Interviewer: The target is an IrrE N-terminal-like domain-containing protein from Clostridium.

Target sequence: MGYERIVKNANEIIQTFGTKDPFIISEKLGIPIIYREYGSAIKGYCIKIFDKLHIVINSNFNLKAQKIICAHELGHALLHTEFLHPIFTASFDEGGNSELEHEANIFALALLLDEKSLNIKISDMSNYLIMGIFNDNLKI

Starting binder: LSKKFMLSGSEGVKEFIEEAEEKSKENPELIEGYIKGAQNYISFLESLLARFDEEEEPDTVEGLKEDIEDWKKVLKELRKIRRRLQ

Predicted complex (target, then binder):
Amino acid sequence: MGYERIVKNANEIIQTFGTKDPFIISEKLGIPIIYREYGSAIKGYCIKIFDKLHIVINSNFNLKAQKIICAHELGHALLHTEFLHPIFTASFDEGGNSELEHEANIFALALLLDEKSLNIKISDMSNYLIMGIFNDNLKI
Amino acid sequence: LSKKFMLSGSEGVKEFIEEAEEKSKENPELIEGYIKGAQNYISFLESLLARFDEEEEPDTVEGLKEDIEDWKKVLKELRKIRRRLQ
Repeated sequence: MGYERIVKNANEIIQTFGTKDPFIISEKLGIPIIYREYGSAIKGYCIKIFDKLHIVINSNFNLKAQKIICAHELGHALLHTEFLHPIFTASFDEGGNSELEHEANIFALALLLDEKSLNIKISDMSNYLIMGIFNDNLKI
Repeated sequence: LSKKFMLSGSEGVKEFIEEAEEKSKENPELIEGYIKGAQNYISFLESLLARFDEEEEPDTVEGLKEDIEDWKKVLKELRKIRRRLQ
């Protein structure tokens, strides 16, 4: 499994760009960010439009939540573009995409939080635990 | 920070269509890429829409339907461009 590698990649990105801010990182990587207003059921998504990856963020969420959403979608943009079907929905894999979501959440948490502030290695965290941390910070 | 790009709304759609036509006159192969890209995004939006119940998530369904309608208009204009280039 590549969770330790994902955390390492997030740290390398922070070192390379001198920032943890996923909006700035996305801009520096040439990944456009599009804001849409949806109901709360859609936080965001990563999609290829005209052969370029885009991050779509629901702007009805507050700015703190938008940062978490952006980091999650940036994880998809960086880790999952190598698949034959680069569209991120649960529908492109028969068993759902819980593993891909877990990987994106590992990336997002590693980007946004200092591992030293945690009592457990990020690479060892279940998706359930990470979602709990995000939900405490995404309260809408 | 990041520059917002809105493809919904008449101004964004119009500018995109004008750019697509101009570039496709120089390289006709690009029009097929534009059409395929629009089709793929519409298909994605439709698959996403199917995951929501209008009674439970009316604002989400409305937003997705609006995006689909906008991009269907884009697709229609791209097909007109292709016909002019043939």

Designer: All the structures and binding outcomes discussed here are computed, not measured.

Interviewer: What happens with binder mutations F52V, in a loop, and T60Q, in helix 3?

Designer: Together they are predicted to destabilize the complex severely. Originally, F52 and T60 both rest against target A41 and I42. The mutant cannot be placed reliably on the target, so its contacts are unknown and neither mutation can be singled out. The starting design remains the template on which mutants are built.

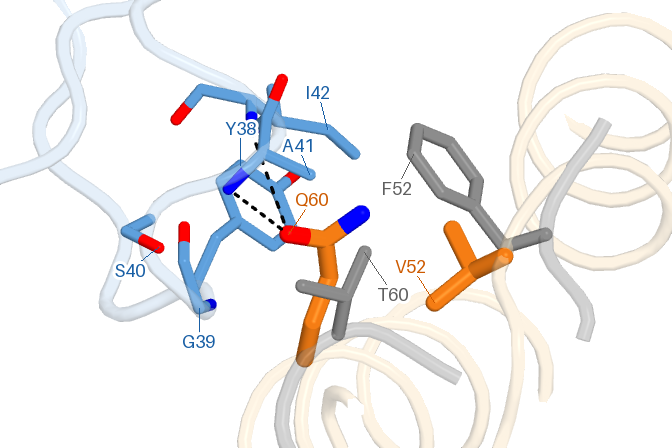
T60Q and F52V, with old side chains in gray, new ones in orange and target residues Y38 to I42 in blue. Throughout, dashed lines are the polar contacts of just the one model drawn; the text follows the consensus of the predictions, so the two can differ.

Interviewer: What about F44K, in helix 2, with F52M?

Designer: That mutant is predicted to diminish binding. F44 lies against target Y45 and I47, whereas lysine meets target P86 instead. M52 loses target I42 and only grazes A41. Binder L7 gains contact with target I34, but the lost aromatic packing probably outweighs it. The template stays.

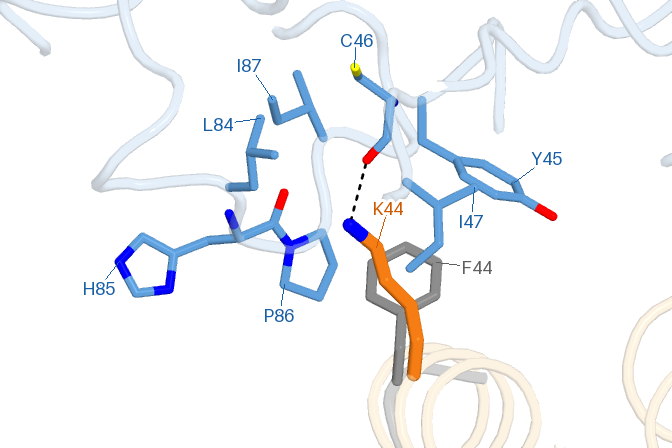
F44K near target Y45, I47 and P86.

Interviewer: How do F16A in helix 1 and A38V in helix 2 fare?

Designer: They are expected to enhance affinity, and this mutant becomes the template. A16 still touches target F50, and V38 packs against that ring, which A38 hardly reaches. The binder shifts, bringing its A20 onto target F50, its D67 against target R36 and its D70 into a salt bridge with that arginine. Binder L48 loses target Y45, and binder E57 loses target A41. Redistributing bulk around F50 may improve the fit, though the credit belongs to the pair.

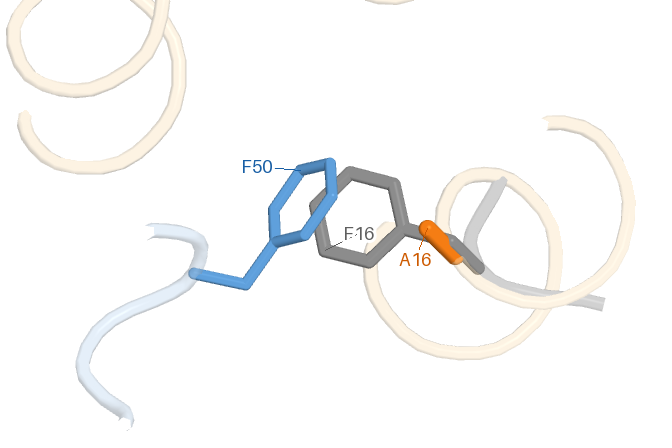
F16A beside target F50, with the old binder laid onto the new pose.

Interviewer: And G12A in helix 1 with S47K in helix 2?

Designer: This pair is predicted to stabilize the complex, and both carry forward. Alanine adds a methyl group that meets target I34, where glycine has no lasting contact. Position 47 has no steady partner before or after. Binder G9 gains a backbone hydrogen bond with target Y35, and binder M6 and L48 gain target F23 and Y45 respectively, while binder T60 and W71 give up contacts. A12 seems the likelier contributor, but it is not tested alone.

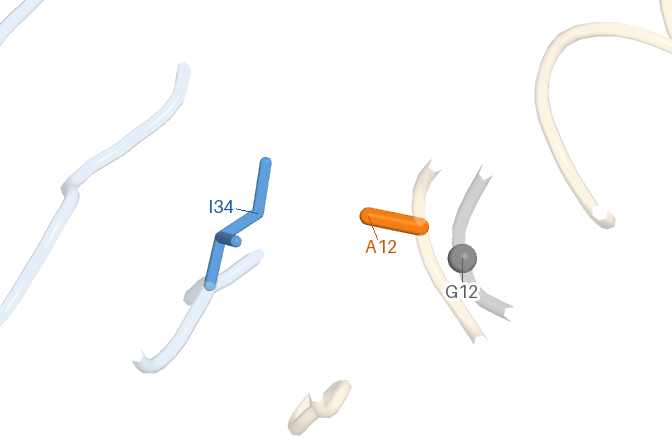
G12A beside target I34.

Interviewer: What does F52L do alongside T60Q?

Designer: The mutant is expected to reduce affinity sharply, so the template stands. Leucine fails to keep the phenylalanine's contacts with target A41 and I42. Q60 leaves target A41, although it packs against Y38, G39 and I42 and hydrogen bonds to that loop's backbone. Binder L48 and E57 also lose their hold on the loop. The glutamine's new contacts apparently cannot replace the original packing.

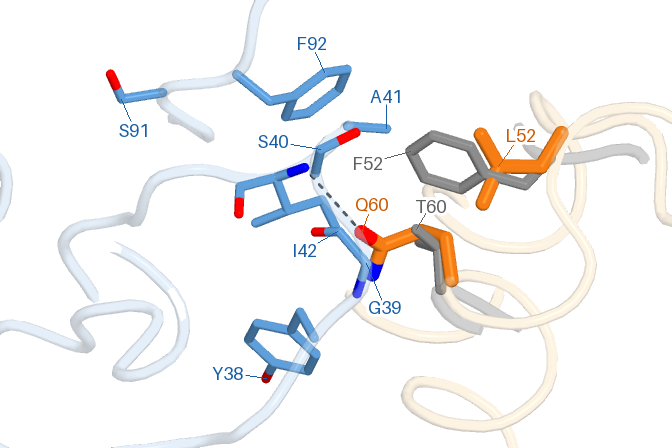
T60Q and F52L with target Y38 to I42 and F92.

Interviewer: Suppose helix 1 takes E19D and helix 3 takes D70K?

Designer: Predicted binding is about the same, and neither is kept. D19 loses a faint contact with target F50 and K52. K70 replaces the salt bridge to target R36 with a nearby like charge, but binder E66 now pairs with that arginine, which may compensate.

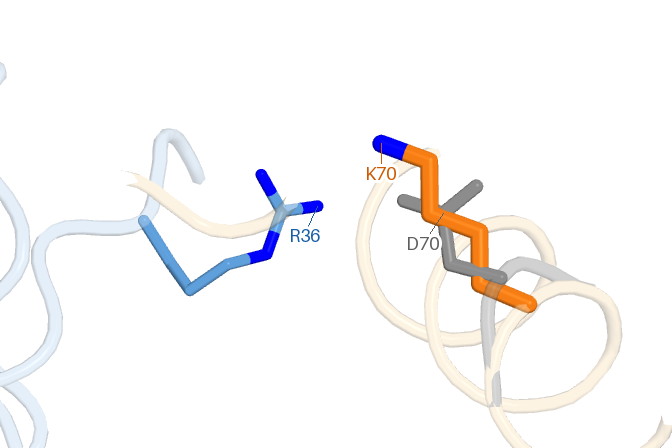
D70K beside target R36.

Interviewer: What comes of A16Y in helix 1 with D59E in helix 3?

Designer: They are predicted to boost binding, and both enter the template. Where A16 touches target F50, the larger tyrosine reaches I49, a hydrophobic strand residue suited to packing against a ring. Position 59 only brushes target Y38 and G39 either way. Binder E19 gains a salt bridge to target K52, though it also nears the negative D51, and binder V38, L48 and W71 lose some packing. The tyrosine contact and salt bridge may explain the gain, but neither mutation is isolated.

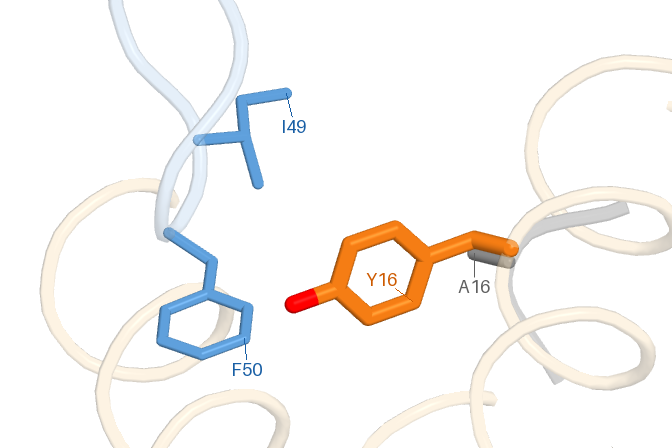
A16Y with target I49 and F50.

Interviewer: How about F5D, in the loop before the binder's strand, with D67Y in helix 3?

Designer: This mutant is predicted to diminish binding greatly and is set aside. In the template, F5 rests on target E27 and bonds to I33 through the backbone, while D67 forms a salt bridge with target R36 and a hydrogen bond with Y38. The mutant has no trustworthy bound structure. Aspartate might repel E27, or tyrosine might crowd R36, but both ideas are conjecture.

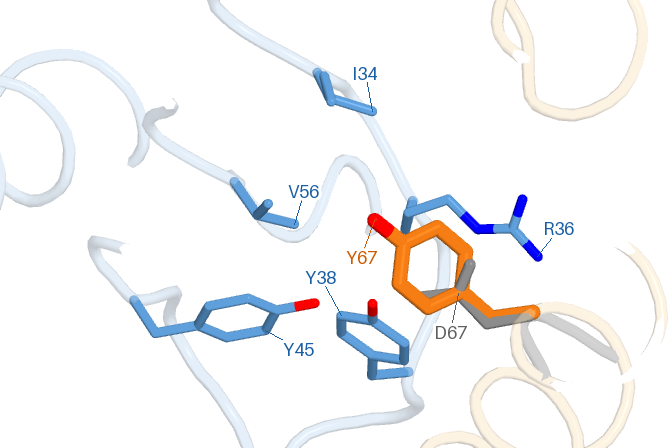
D67Y near target R36 and Y38, with the mutant laid onto the earlier design's pose.

Interviewer: And F5M with L7M, which is in the strand itself?

Designer: Expected affinity hardly moves, so the template is retained. M5 still rests on target E27, though its backbone bond to I33 goes. M7 preserves leucine's backbone hydrogen bonds to target I33 and Y35. Strand pairing uses main-chain atoms, which may explain why this side chain can change.

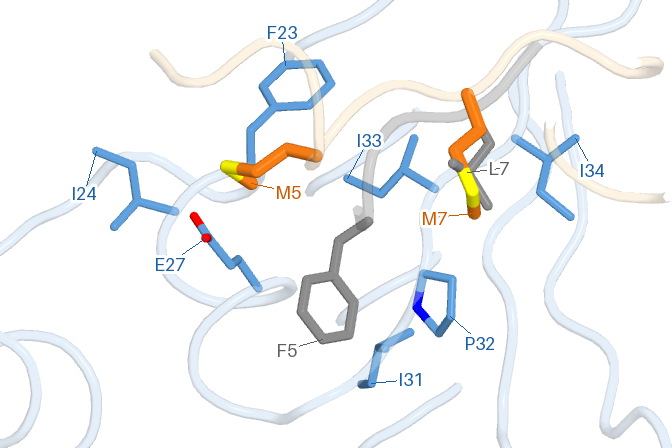
F5M and L7M near target E27, I33 and I34.

Interviewer: What about F44W and R51F, both in helix 2?

Designer: The complex is predicted to be about as stable, and neither carries forward. Tryptophan keeps the contacts with target Y45, I47 and F88 and adds P86. F51 lies against target F92, as arginine does. Binder W71 gains target I49, but binder E57 and T60 lose target A41, so gains and losses may cancel.

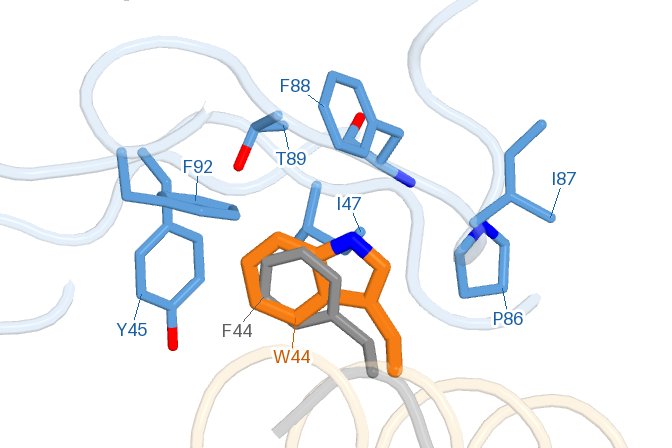
F44W among target Y45, I47, P86 and F88.

Interviewer: How does F5Y fare with G33E, in helix 2?

Designer: They are predicted to leave binding much as it is. Y5 reproduces phenylalanine's contacts with target E27 and I33. Binder E33 packs against target F50, which glycine scarcely meets, and binder L48 regains target Y45. The contacts do not explain why this brings no benefit. The template is unchanged.

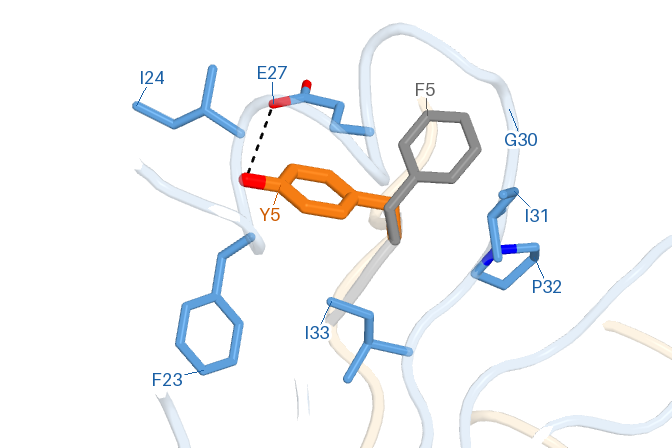
F5Y near target E27 and I33.

Interviewer: And F5Y with G63I, in helix 3?

Designer: No clear change in affinity is expected, and the template stays. Here Y5 also reaches target G30 and P32, while I63 turns glycine's marginal contact with target R36 and Y38 into packing. Binder E66 replaces D70 as a partner for target R36, and binder G9 loses its backbone bond to target Y35. The added bulk seems to trade some interactions for others.

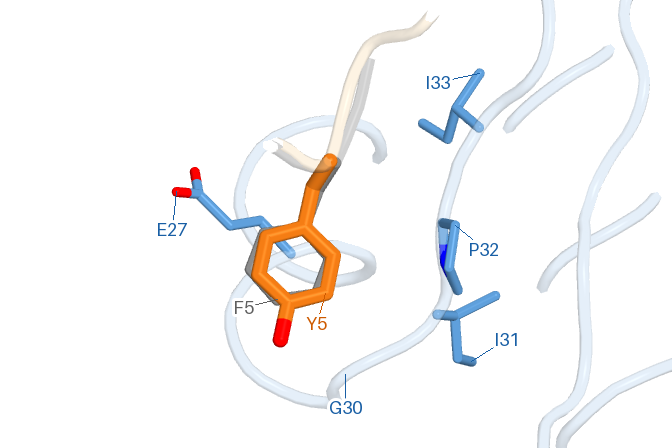
F5Y with target E27, G30 and P32.

Interviewer: What follows from L64N and D70L in helix 3?

Designer: Predicted stability is roughly level, and neither is adopted. Polar N64 only skims target Y38 and I42, where leucine packs, and L70 cannot form the salt bridge to target R36. Binder E66 again pairs with that arginine, and binder W71 meets target I49, perhaps offsetting the losses.

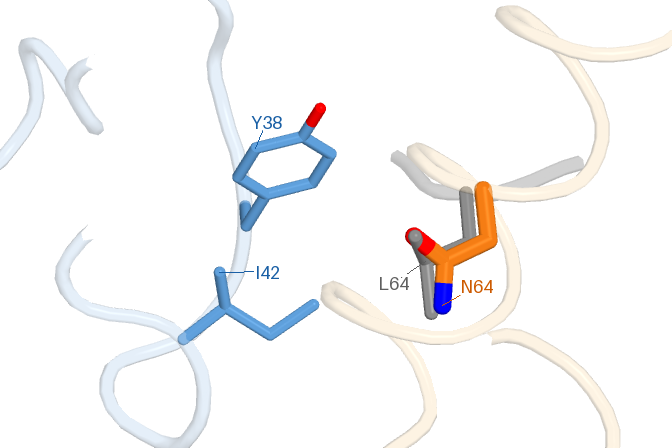
L64N beside target Y38 and I42.

Interviewer: What about M6K in the strand with K47S in helix 2?

Designer: Binding is predicted to stay similar, leaving the template in place. K6 lies against target F23 and Y35 as methionine does, plausibly using the hydrocarbon part of its side chain. Neither lysine nor serine at 47 holds on to the target.

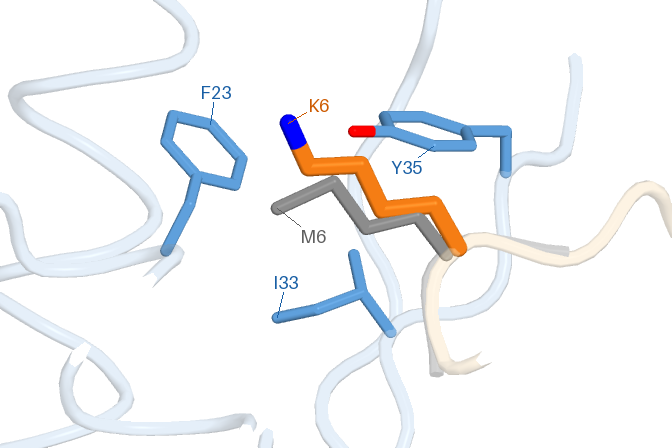
M6K with target F23, I33 and Y35.

Interviewer: How do L30M and F44N, both in helix 2, turn out?

Designer: They are predicted to neither stabilize nor destabilize the complex appreciably, so the template holds. Leucine and methionine at 30 both just graze target F50. N44 gives up phenylalanine's packing against target Y45 and I47, but keeps F88 and forms a hydrogen bond to H85, while binder F5 picks up target I31. These new contacts may make up for the missing ring.

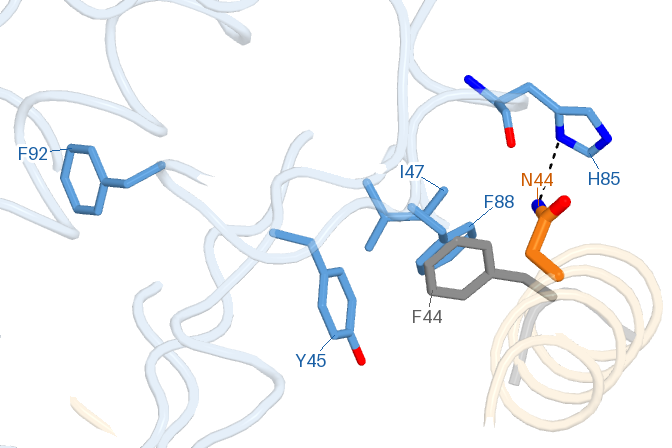
F44N among target Y45, I47, H85 and F88.

Interviewer: And M6I with K47F?

Designer: Affinity is expected to be about the same, so these are not kept. I6 retains target F23 and Y35 and adds I33, while binder L48 loses target I42. Even a large ring at 47 finds no steady partner, suggesting that this position lies outside the interface.

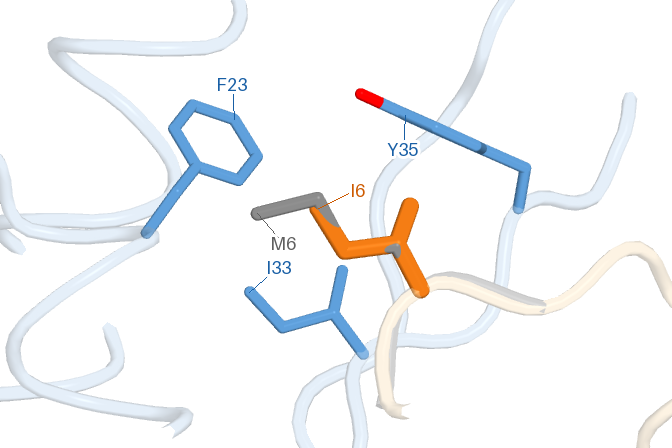
M6I with target F23, I33 and Y35.

Interviewer: What happens with G33M in helix 2 and D67S in helix 3?

Designer: Predicted binding is essentially unchanged, and the template remains. Serine loses aspartate's salt bridge to target R36, yet makes hydrogen bonds to both R36 and Y38, so a small polar group may be enough here. Binder M33 packs against target F50, which glycine barely reaches, and binder W71 gains target I49, while binder E57 and T60 slip off target A41. The added packing could also be masking a cost at 67.

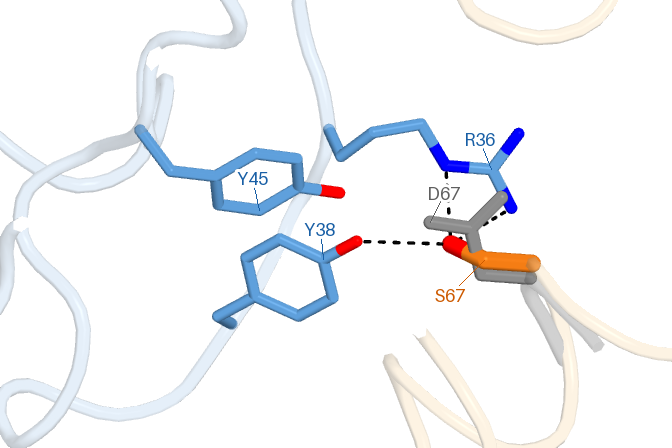
D67S near target R36, Y38 and Y45.

Interviewer: What about F5Y together with L48G, in helix 2?

Designer: The complex is predicted to be similarly stable, and neither mutation is taken up. Y5 keeps phenylalanine's contacts and adds target G30 and P32. Glycine, having no side chain, loses leucine's packing against target I42 and only brushes F92. Either that packing matters little or the tyrosine offsets its loss.

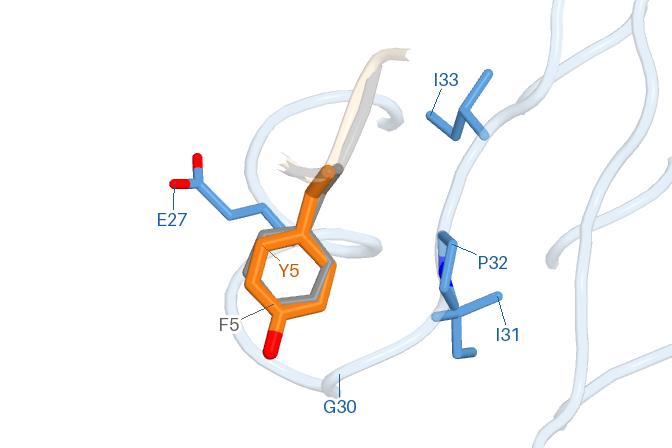
F5Y with target E27, G30, P32 and I33.

Interviewer: Which design comes out best overall?

Designer: It is the template carrying G12A, F16Y (by way of alanine), A38V, S47K and D59E. It is predicted to bind far better than the starting design, and its interface is modelled with confidence.

Final binder: LSKKFMLSGSEAVKEYIEEAEEKSKENPELIEGYIKGVQNYISFLEKLLARFDEEEEPETVEGLKEDIEDWKKVLKELRKIRRRLQ

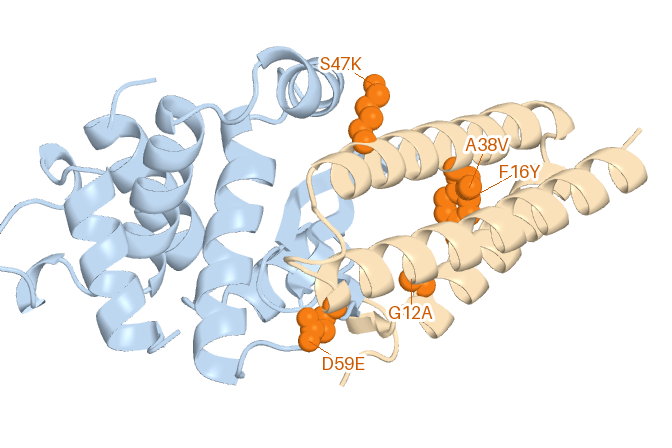
The whole final complex, with the target in pale blue, the binder in pale orange and the side chains that differ from the start as orange spheres.

Interviewer: So what does this target want from a binder?

Designer: The predictions favor a short strand paired with target I33 and Y35 through the backbone of binder residues 5, 7 and 9. Side chains there have some freedom: phenylalanine, tyrosine or methionine serves at 5, and methionine, isoleucine or lysine at 6 can cover target F23 and Y35. They also favor hydrophobic cover for the target's strands. Binder A12 on target I34 and binder Y16 on target I49 each accompany a gain, while binder Y34, Y41 and F44 together cover target Y45, I47, I49 and F50.

At the target loop around A41 and I42, they favor keeping binder F52 and T60. Every mutant that replaces F52 is expected to reduce affinity, most sharply when T60Q comes with it, though neither position is changed alone. Opposite target R36 and Y38, a small hydrogen-bonding residue suits binder position 67, with an acidic neighbor at 70 or 66 to pair with the arginine.

The combinations to avoid are a smaller aliphatic residue at 52 with glutamine at 60, F44K with F52M, and F5D with D67Y. Binder position 47 accepts very different side chains, and extra packing from 33, 44 or 63 brings no predicted gain in the pairs tried.